# Sequence changes in a nanobody against a Brevibacillus MoaF-like protein

The target is a MoaF-like domain-containing protein from Brevibacillus.

Target sequence: MHPDFQYVQYSHPLPIYAGRTFRYDYDDGNVFIIHFFDATHRHDEGIAGPHKGFNGYYTFNYVEIDPCVYFMYWLEEVYTVSQVADFNRMLVYTHYTYDEQGVRKSLFHSGTITELY

Starting nanobody (both chains are numbered sequentially): QVQLVESGGGLVQAGGSLRLSCAASGRTSDLGAVGWFRQAQGKEREFVATIILITGFTYYTNSVKGRFTISRDDATNTVYLQMNSLKPEDTAIYYCAARRYRPGRYVNTEDGYDYWGQGTQVTVSS

The two are predicted to dock like this:
Amino acid sequence: MHPDFQYVQYSHPLPIYAGRTFRYDYDDGNVFIIHFFDATHRHDEGIAGPHKGFNGYYTFNYVEIDPCVYFMYWLEEVYTVSQVADFNRMLVYTHYTYDEQGVRKSLFHSGTITELY
Amino acid sequence: QVQLVESGGGLVQAGGSLRLSCAASGRTSDLGAVGWFRQAQGKEREFVATIILITGFTYYTNSVKGRFTISRDDATNTVYLQMNSLKPEDTAIYYCAARRYRPGRYVNTEDGYDYWGQGTQVTVSS
Repeated sequence: MHPDFQYVQYSHPLPIYAGRTFRYDYDDGNVFIIHFFDATHRHDEGIAGPHKGFNGYYTFNYVEIDPCVYFMYWLEEVYTVSQVADFNRMLVYTHYTYDEQGVRKSLFHSGTITELY
Repeated sequence: QVQLVESGGGLVQAGGSLRLSCAASGRTSDLGAVGWFRQAQGKEREFVATIILITGFTYYTNSVKGRFTISRDDATNTVYLQMNSLKPEDTAIYYCAARRYRPGRYVNTEDGYDYWGQGTQVTVSS
């Protein structure tokens, strides 16, 4: 008679982006390189467009809203950022809010995702 | 803390080349970028070049594009600035600067850099 085996291993698999690098080409001409260190840490780098040369390291939150589709959100010094990254369709949708001279502003742009190796 | 030590400055004829080195020591694992600024006599310090350590992407001020190349050696925590086709206008004190991983700044502004070397003189004679 063999003992019972129990699989009591509940782990959230790492999101598919963890440890990987992507290029986001936005519809407004902005191009960003995003390196995901793990599930919640990223480095964002502007390489073309109005934000060329911008570099930021962020801790972000995420919710997997459909398989391989992530709602991501975090704070930057000036911006509150909400973003959907769809790694099935390779599309990104980003909304920023910020204050300019006491007036709340918002901006939206969307684009395509390409993985970099 | 991080310490930056520049070397490789000196006097060179116009059209010549120099390679500057910036050796980083201390808590270097937190660094996200290393770059170079320069200050000519009587002028404000200006951005020259930066390399982003996680991606390897490089950024240059327009006046040095095609002539200067920034590179790194991760094994020695050293960043190099290869300066070719030097002009008298490149004469300046060159400062190494380093930036921690932190909320965003543009690579071409001094306020984006947390650590600075003491500078090395580059003089280009005509």

All structures and effects of changes described here are computed predictions, not measurements.

## Leu53Trp, Tyr101Leu, Pro103Asp and Val107Phe

In the nanobody's CDR3, Tyr101 packs against target Phe37, His43 and Tyr57, Pro103 grazes the target strand from Asn55 to Tyr58, and Val107 pairs its backbone with target Gly53. Leu53, in CDR2, has no steady partner.

The candidate ranks lower than the starting design, which remains the parent. It has no reliable binding pose, and the loss cannot be assigned to one change.

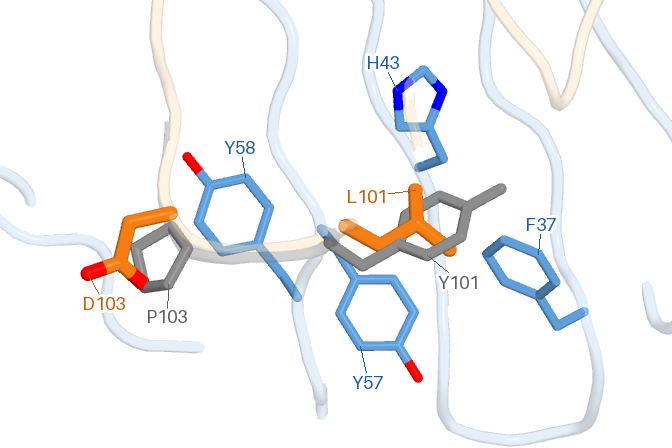
Pro103Asp and Tyr101Leu near target Phe37, His43, Tyr57 and Tyr58, with old side chains gray, new ones orange and target residues blue. These views use one predicted model apiece and draw its polar contacts as dashes; the text counts only contacts that most of the models share.

## Arg99Lys, Arg102Asp, Pro103Leu and Gly104Arg

Pro103 sits among CDR3 residues that hydrogen-bond to one target strand: Arg99 to Asn55, and the backbones of Arg102 and Gly104 to Tyr57 and Tyr58, respectively.

Predicted affinity falls sharply, and no dependable pose emerges. Backbone bonds require a particular loop shape, which replacing both proline and glycine may disturb.

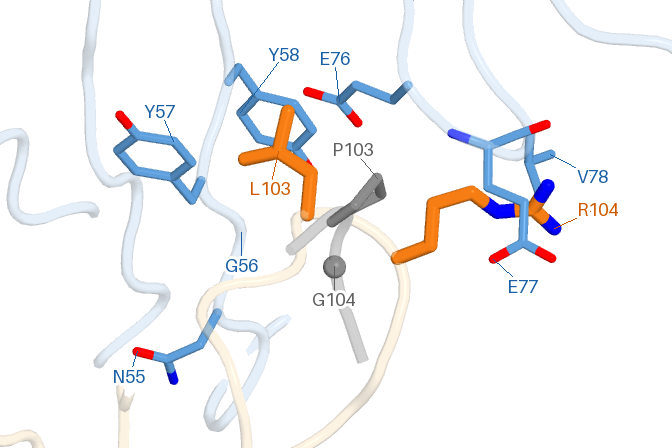
Pro103Leu and Gly104Arg, overlaid on the parent's pose beside target Asn55 to Tyr58.

## Gly32Leu, Ile54Ala, Thr55Ser and Tyr106Phe

Gly32, in CDR1, makes no lasting contact. In CDR2, Ile54 rests on target His35 and His43, and Thr55 hydrogen-bonds to target Glu45. Tyr106, in CDR3, hydrogen-bonds to target His51 and lies along His51 to Phe54.

The combination is predicted to be severely damaging, leaving placement uncertain. Trimming Ile54 and removing the Tyr106 hydroxyl could weaken separate parts of the interface.

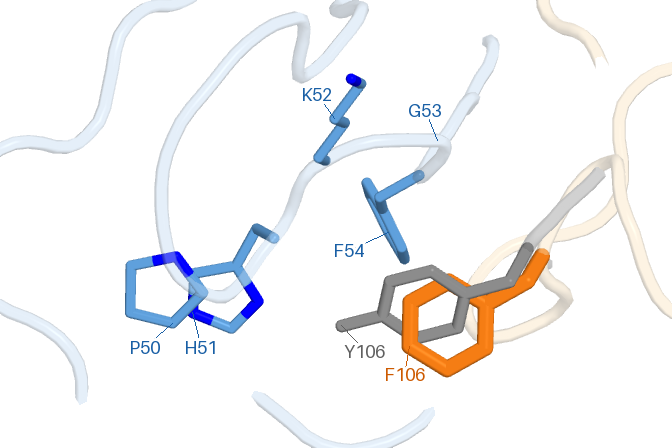
Tyr106Phe, overlaid on the parent's pose beside target His51 to Phe54.

## Ile52Thr, Phe57Tyr and Pro103Glu

In CDR2, Ile52 packs against target Glu45 and Asn55, and Phe57 against target Ile33, Glu45 and Ile47. Pro103 only brushes the target.

This candidate ranks far higher and becomes the parent. Thr52 hydrogen-bonds to target Glu45, the nanobody's new Tyr57 keeps the Ile47 contact, and Thr55 now touches target Ile33. Glu103 packs against target Glu76 and Glu77 and hydrogen-bonds to the latter's backbone, despite their like charges. A hydroxyl plausibly suits the Glu45 carboxylate better than a hydrocarbon does, though the three changes share the credit.

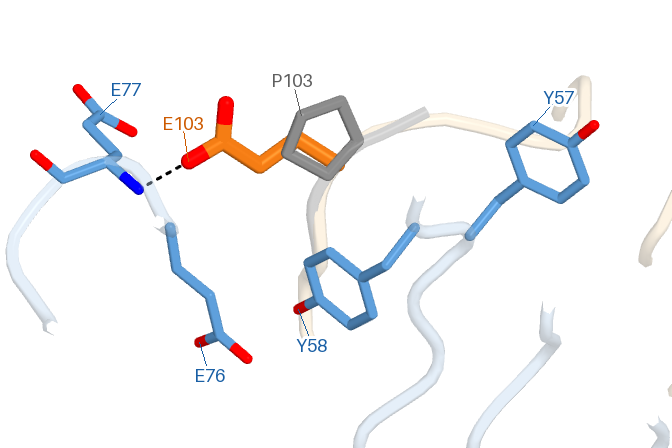
Pro103Glu near target Tyr57, Tyr58, Glu76 and Glu77.

## Thr55Tyr, Tyr57Ser and Tyr106Ile

The nanobody's Thr55 touches target Ile33 and Glu45, its Tyr57 covers Ile47, and its Tyr106 meets His51, Gly53 and Phe54.

These changes are predicted to impair binding greatly, and the model cannot settle on a pose. Two contacting rings disappear, while the added one may crowd the space beside Glu45.

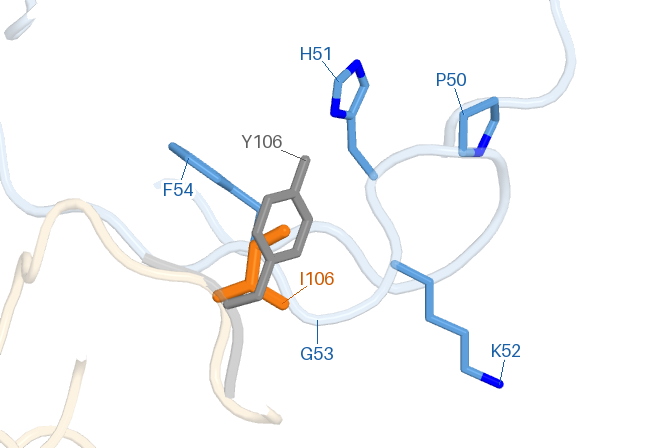
Tyr106Ile, overlaid on the parent's pose beside target His51 to Phe54.

## Tyr57Phe, Tyr106Phe and Val107Gln

The nanobody's Tyr57 lies on target Ile47, Tyr106 hydrogen-bonds to target His51, and Val107 fits against target Gly53.

The predicted effect is strongly deleterious, with no trustworthy pose. Both rings survive, so the lost hydroxyls or the longer, polar side chain at 107 may be responsible.

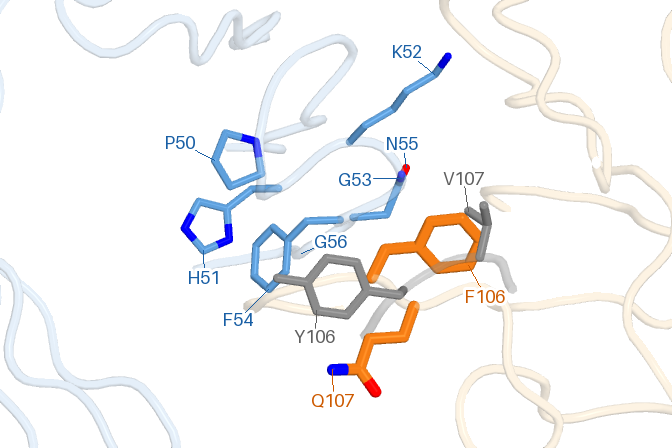
Tyr106Phe and Val107Gln, overlaid on the parent's pose along target Pro50 to Gly56.

## Tyr57Lys

This single change replaces the CDR2 ring that packs on target Ile47.

The candidate ranks far lower and loses a well-defined pose. A flexible, charged lysine is probably a poor substitute for a broad aromatic face against this hydrophobic side chain.

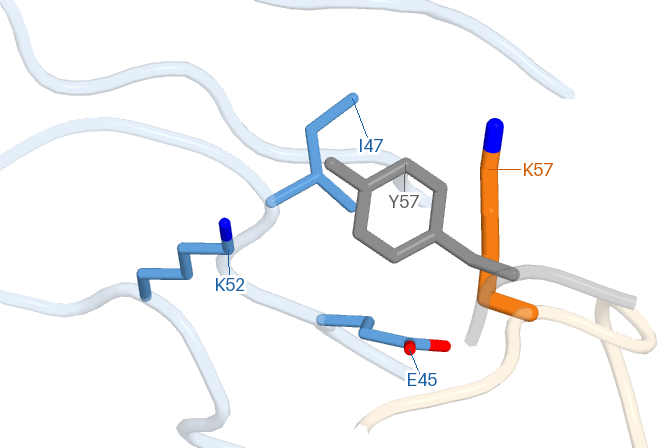
Tyr57Lys near target Glu45, Ile47 and Lys52.

## Ile54Lys, Glu103Val, Arg105Gln and Val107Leu

Ile54 packs on target His35, Phe37 and His43. In CDR3, Glu103 meets target Glu76 and Glu77, Arg105 forms a salt bridge with Glu77 and a backbone bond with Asn55, and Val107 pairs with Gly53.

Predicted affinity falls steeply, and the binding geometry is unresolved. Placing a charge against the ring-rich patch around Phe37 is one possible cost among several.

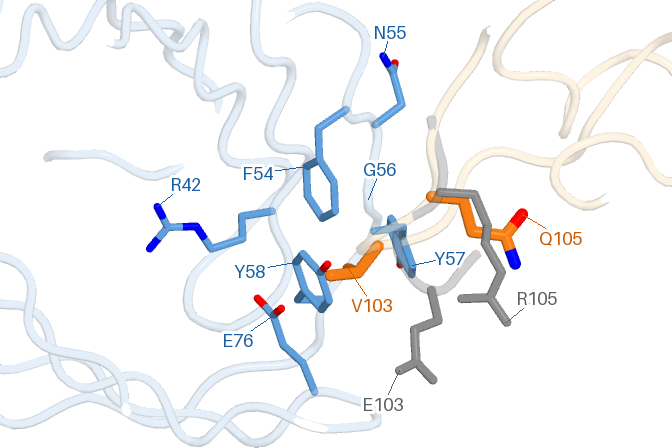
Glu103Val and Arg105Gln, overlaid on the parent's pose near target Phe54 to Tyr58 and Glu76.

## Tyr101Asn, Arg102Val, Tyr106Val and Val107His

Tyr101 contacts target Phe37, His43 and Tyr57, and Tyr106 lies against target His51, Gly53 and Phe54. Arg102 and Val107 pair their backbones with target Tyr57 and Gly53, respectively.

The set is predicted to be highly damaging and yields no credible pose. Shrinking both tyrosines may leave too little packing to support the loop's backbone bonds.

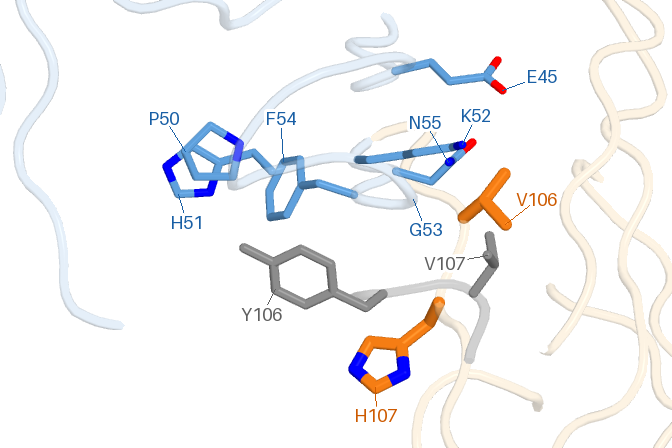
Tyr106Val and Val107His, overlaid on the parent's pose along target Pro50 to Asn55.

## Tyr57Phe, Gly104Asn and Arg105Pro

The nanobody's Tyr57 touches target Ile47. Gly104 now only skims the target, while Arg105 bonds to target Asn55 and Glu77.

Binding is predicted to be much impaired, with no secure placement. Proline lacks an amide hydrogen and restricts the backbone, so it may disrupt pairing with Asn55, although its effect is not isolated.

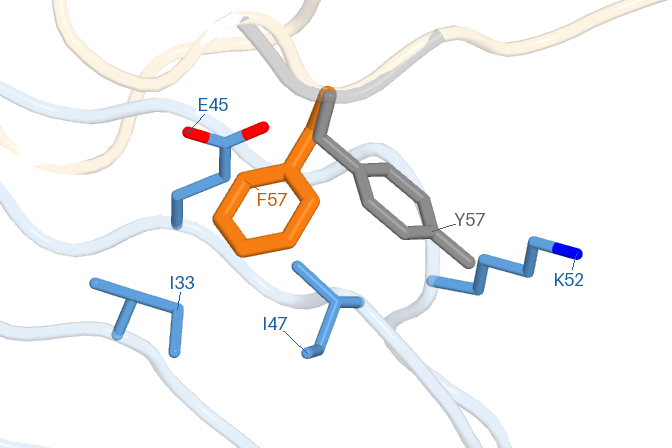
Tyr57Phe, overlaid on the parent's pose near target Ile33, Glu45, Ile47 and Lys52.

## Glu103Ser

Glu103 packs against the target's Glu76–Glu77 loop and hydrogen-bonds to its backbone, close to a like charge.

Predicted affinity falls. Ser103 still touches Glu77 but loses the hydrogen bond and the Glu76 contact. Glutamate's reach appears to be worth more than relief from charge repulsion.

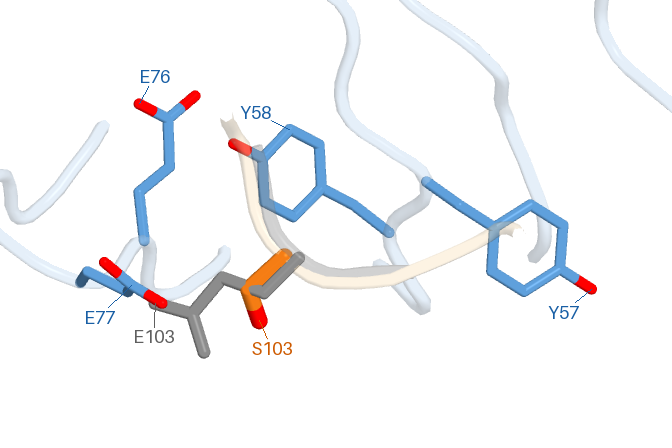
Glu103Ser near target Tyr57, Tyr58, Glu76 and Glu77.

## Thr52Leu, Gly104Ile, Arg105Asp and Val107Thr

Thr52 hydrogen-bonds to target Glu45. Gly104 lightly touches the target strand whose Asn55 and Gly53 pair with Arg105 and Val107.

The candidate ranks far below the parent and has no convincing pose. Leucine cannot hydrogen-bond to Glu45, and isoleucine may strain the loop at 104; either could contribute.

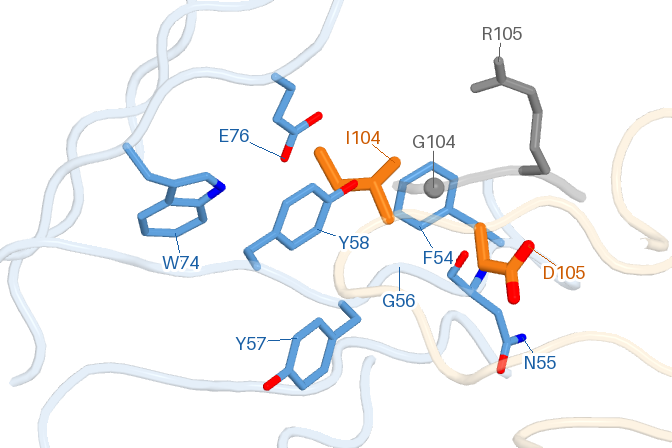
Gly104Ile and Arg105Asp, overlaid on the parent's pose near target Phe54 to Tyr58, Trp74 and Glu76.

## Thr52Phe, Tyr101Gln and Arg105Asn

Thr52 engages target Glu45, Tyr101 meets target Phe37, His43 and Tyr57, and Arg105 reaches target Asn55 and Glu77.

Together the changes are predicted to be very deleterious, and the pose becomes indeterminate. A bulky ring with no hydroxyl seems ill suited to Glu45, but the CDR3 changes may also matter.

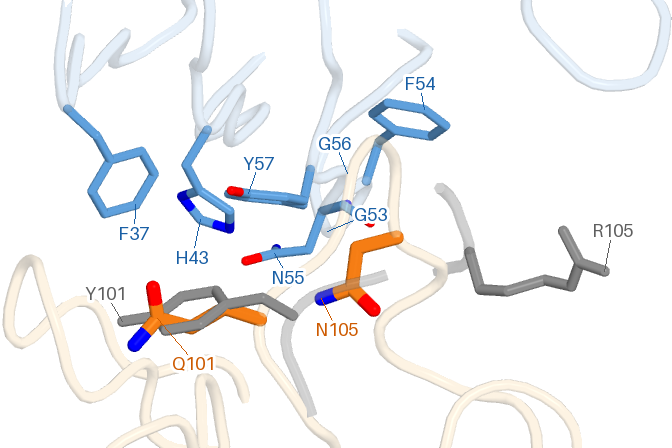
Arg105Asn and Tyr101Gln, overlaid on the parent's pose near target Phe37, His43, Asn55 and Tyr57.

## Gly32Asp

Gly32, in CDR1, has no side chain and no steady contact with the target.

The change is predicted to be beneficial, and this candidate becomes the parent. Asp32 packs against target His43 and hydrogen-bonds to it. Elsewhere, Glu103 gains packing and a hydrogen bond with target Tyr58. A short carboxylate is a natural partner for histidine, and the gain probably comes from recruiting an unused position.

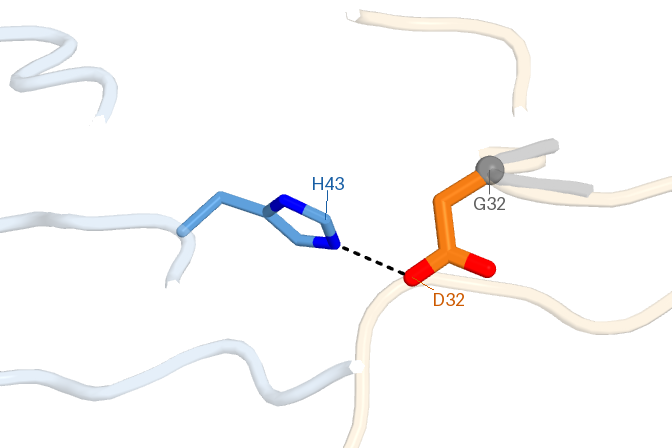
Gly32Asp beside target His43.

## Thr55Arg, Tyr59Gln and Arg99His

Thr55 and Tyr59, both in CDR2, hydrogen-bond to target Glu45. Tyr59 also bonds to the target's Gly46 backbone and packs on Lys52 and Gly53, while Arg99 contacts target Asn55.

Predicted affinity falls markedly, with no reliable pose to inspect. The hydroxyls around Glu45 may provide a geometry that arginine's opposite charge cannot replace.

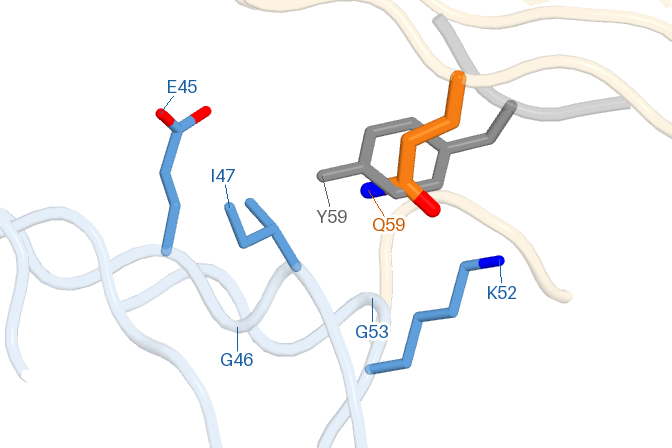
Tyr59Gln near target Glu45, Gly46, Ile47, Lys52 and Gly53.

## Arg99Met, Tyr101Leu, Thr109Asp and Gly112Ser

All four changes lie in CDR3. Arg99 hydrogen-bonds to the backbone of target Asn55, and Tyr101 packs on target Phe37, His43 and Tyr57. Thr109 and Gly112 have no steady target partners.

The combination is predicted to be advantageous and is carried forward as the parent. Met99 only grazes Asn55, Leu101 keeps just the contact with target Tyr57, and Asp109 and Ser112 still make no lasting contact. Asp32 gains packing on target Asn55, but the Glu103–Tyr58 hydrogen bond and the Arg105–Glu77 salt bridge disappear.

These contacts do not explain the gain. Tyr101Leu also appeared in the first, lower-ranking candidate, which shows the risk of judging a change by its companions.

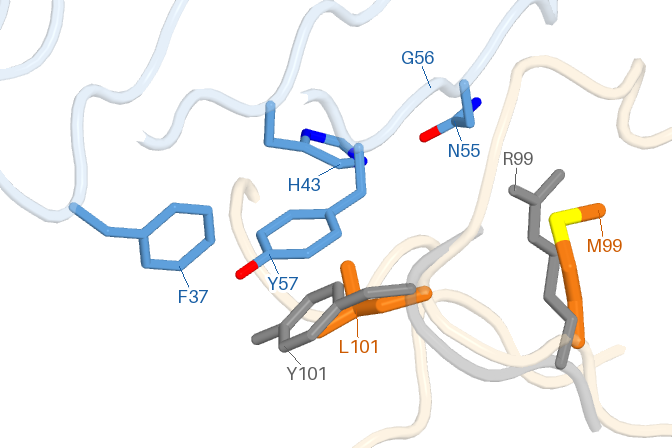
Tyr101Leu and Arg99Met near target Phe37, His43, Asn55 and Tyr57.

## Ile54Val, Thr55Arg and Glu103Phe

Ile54 sits on target His35, Phe37 and His43, and Thr55 contacts target Ile33 and Glu45. Glu103 packs on target Tyr58, near Glu77.

This candidate ranks much lower, without a dependable pose. Thr55Arg again accompanies a large loss, suggesting little room there, though neither occurrence tests it alone.

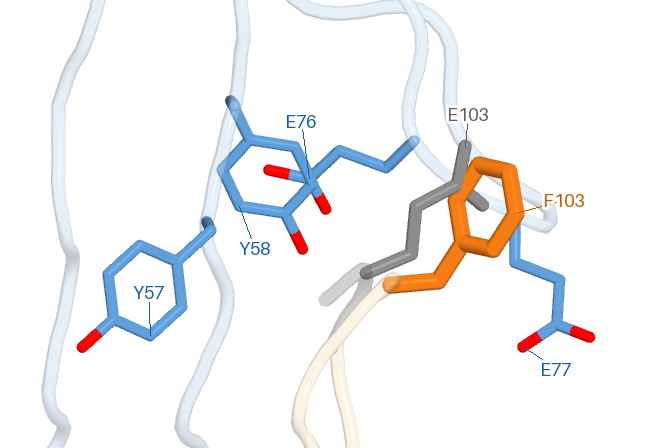
Glu103Phe near target Tyr57, Tyr58, Glu76 and Glu77.

## Thr52Val, Tyr57Val and Glu103Asn

Thr52 hydrogen-bonds to target Glu45, the nanobody's Tyr57 covers target Ile33 and Ile47, and Glu103 lies against target Tyr58.

The changes are predicted to impair binding severely, and no clear pose remains. Valine mimics threonine's shape without its hydroxyl, and the other two side chains shrink, so polar bonding and packing may both suffer.

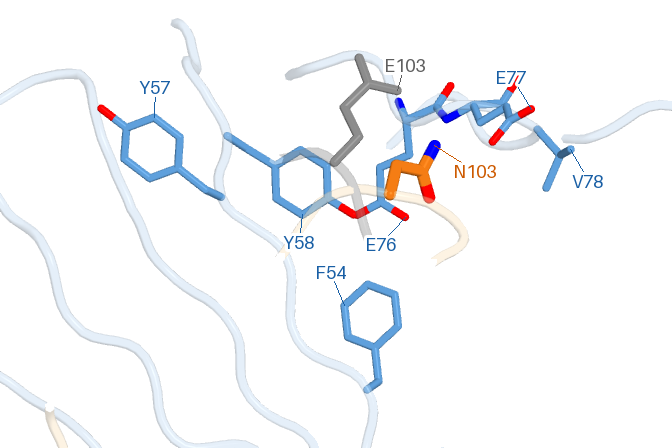
Glu103Asn, overlaid on the parent's pose near target Tyr57, Tyr58, Glu76 and Glu77.

## What the target asks of a binder

The best design carries Gly32Asp, Ile52Thr, Phe57Tyr, Arg99Met, Tyr101Leu, Pro103Glu, Thr109Asp and Gly112Ser. It ranks far higher than the start, and its interface is predicted with confidence.

Final sequence: QVQLVESGGGLVQAGGSLRLSCAASGRTSDLDAVGWFRQAQGKEREFVATITLITGYTYYTNSVKGRFTISRDDATNTVYLQMNSLKPEDTAIYYCAAMRLREGRYVNDEDSYDYWGQGTQVTVSS

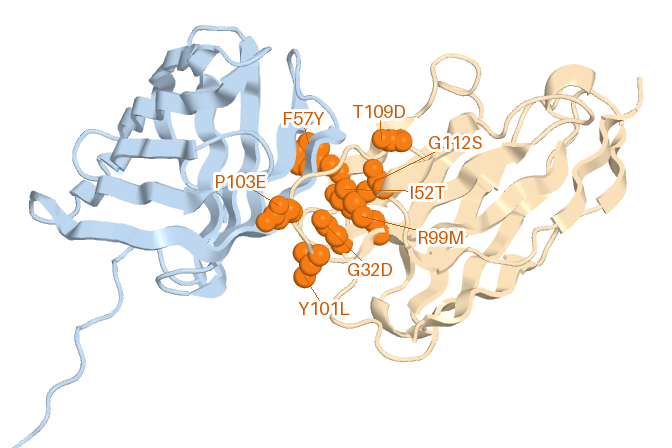
The final complex, with the target pale blue, the nanobody pale orange and side chains that differ from the start as orange spheres.

In CDR2, the predictions favor hydroxyls around target Glu45, supplied by Thr52, Thr55 and Tyr59. They also favor an aromatic ring at 57 over target Ile33 and Ile47, and a hydrophobic Ile54 against target His35, Phe37 and His43. In CDR1, a short acidic residue at 32 complements His43.

In CDR3, they favor a loop that pairs with the target's Gly53–Tyr58 strand through the backbones of Arg102, Gly104, Arg105 and Val107, with Tyr106 bonded to target His51. Glutamate is preferred to serine at 103 despite nearby target Glu77. The top-ranked design does without the arginine at 99, the ring at 101 and the salt bridge to Glu77.

The predictions argue most directly against lysine at 57 and serine at 103. They also discourage bulky residues at 52 and 55, loss of the Tyr106 hydroxyl and changes that reshape positions 104 to 107, although that evidence comes only from combined changes.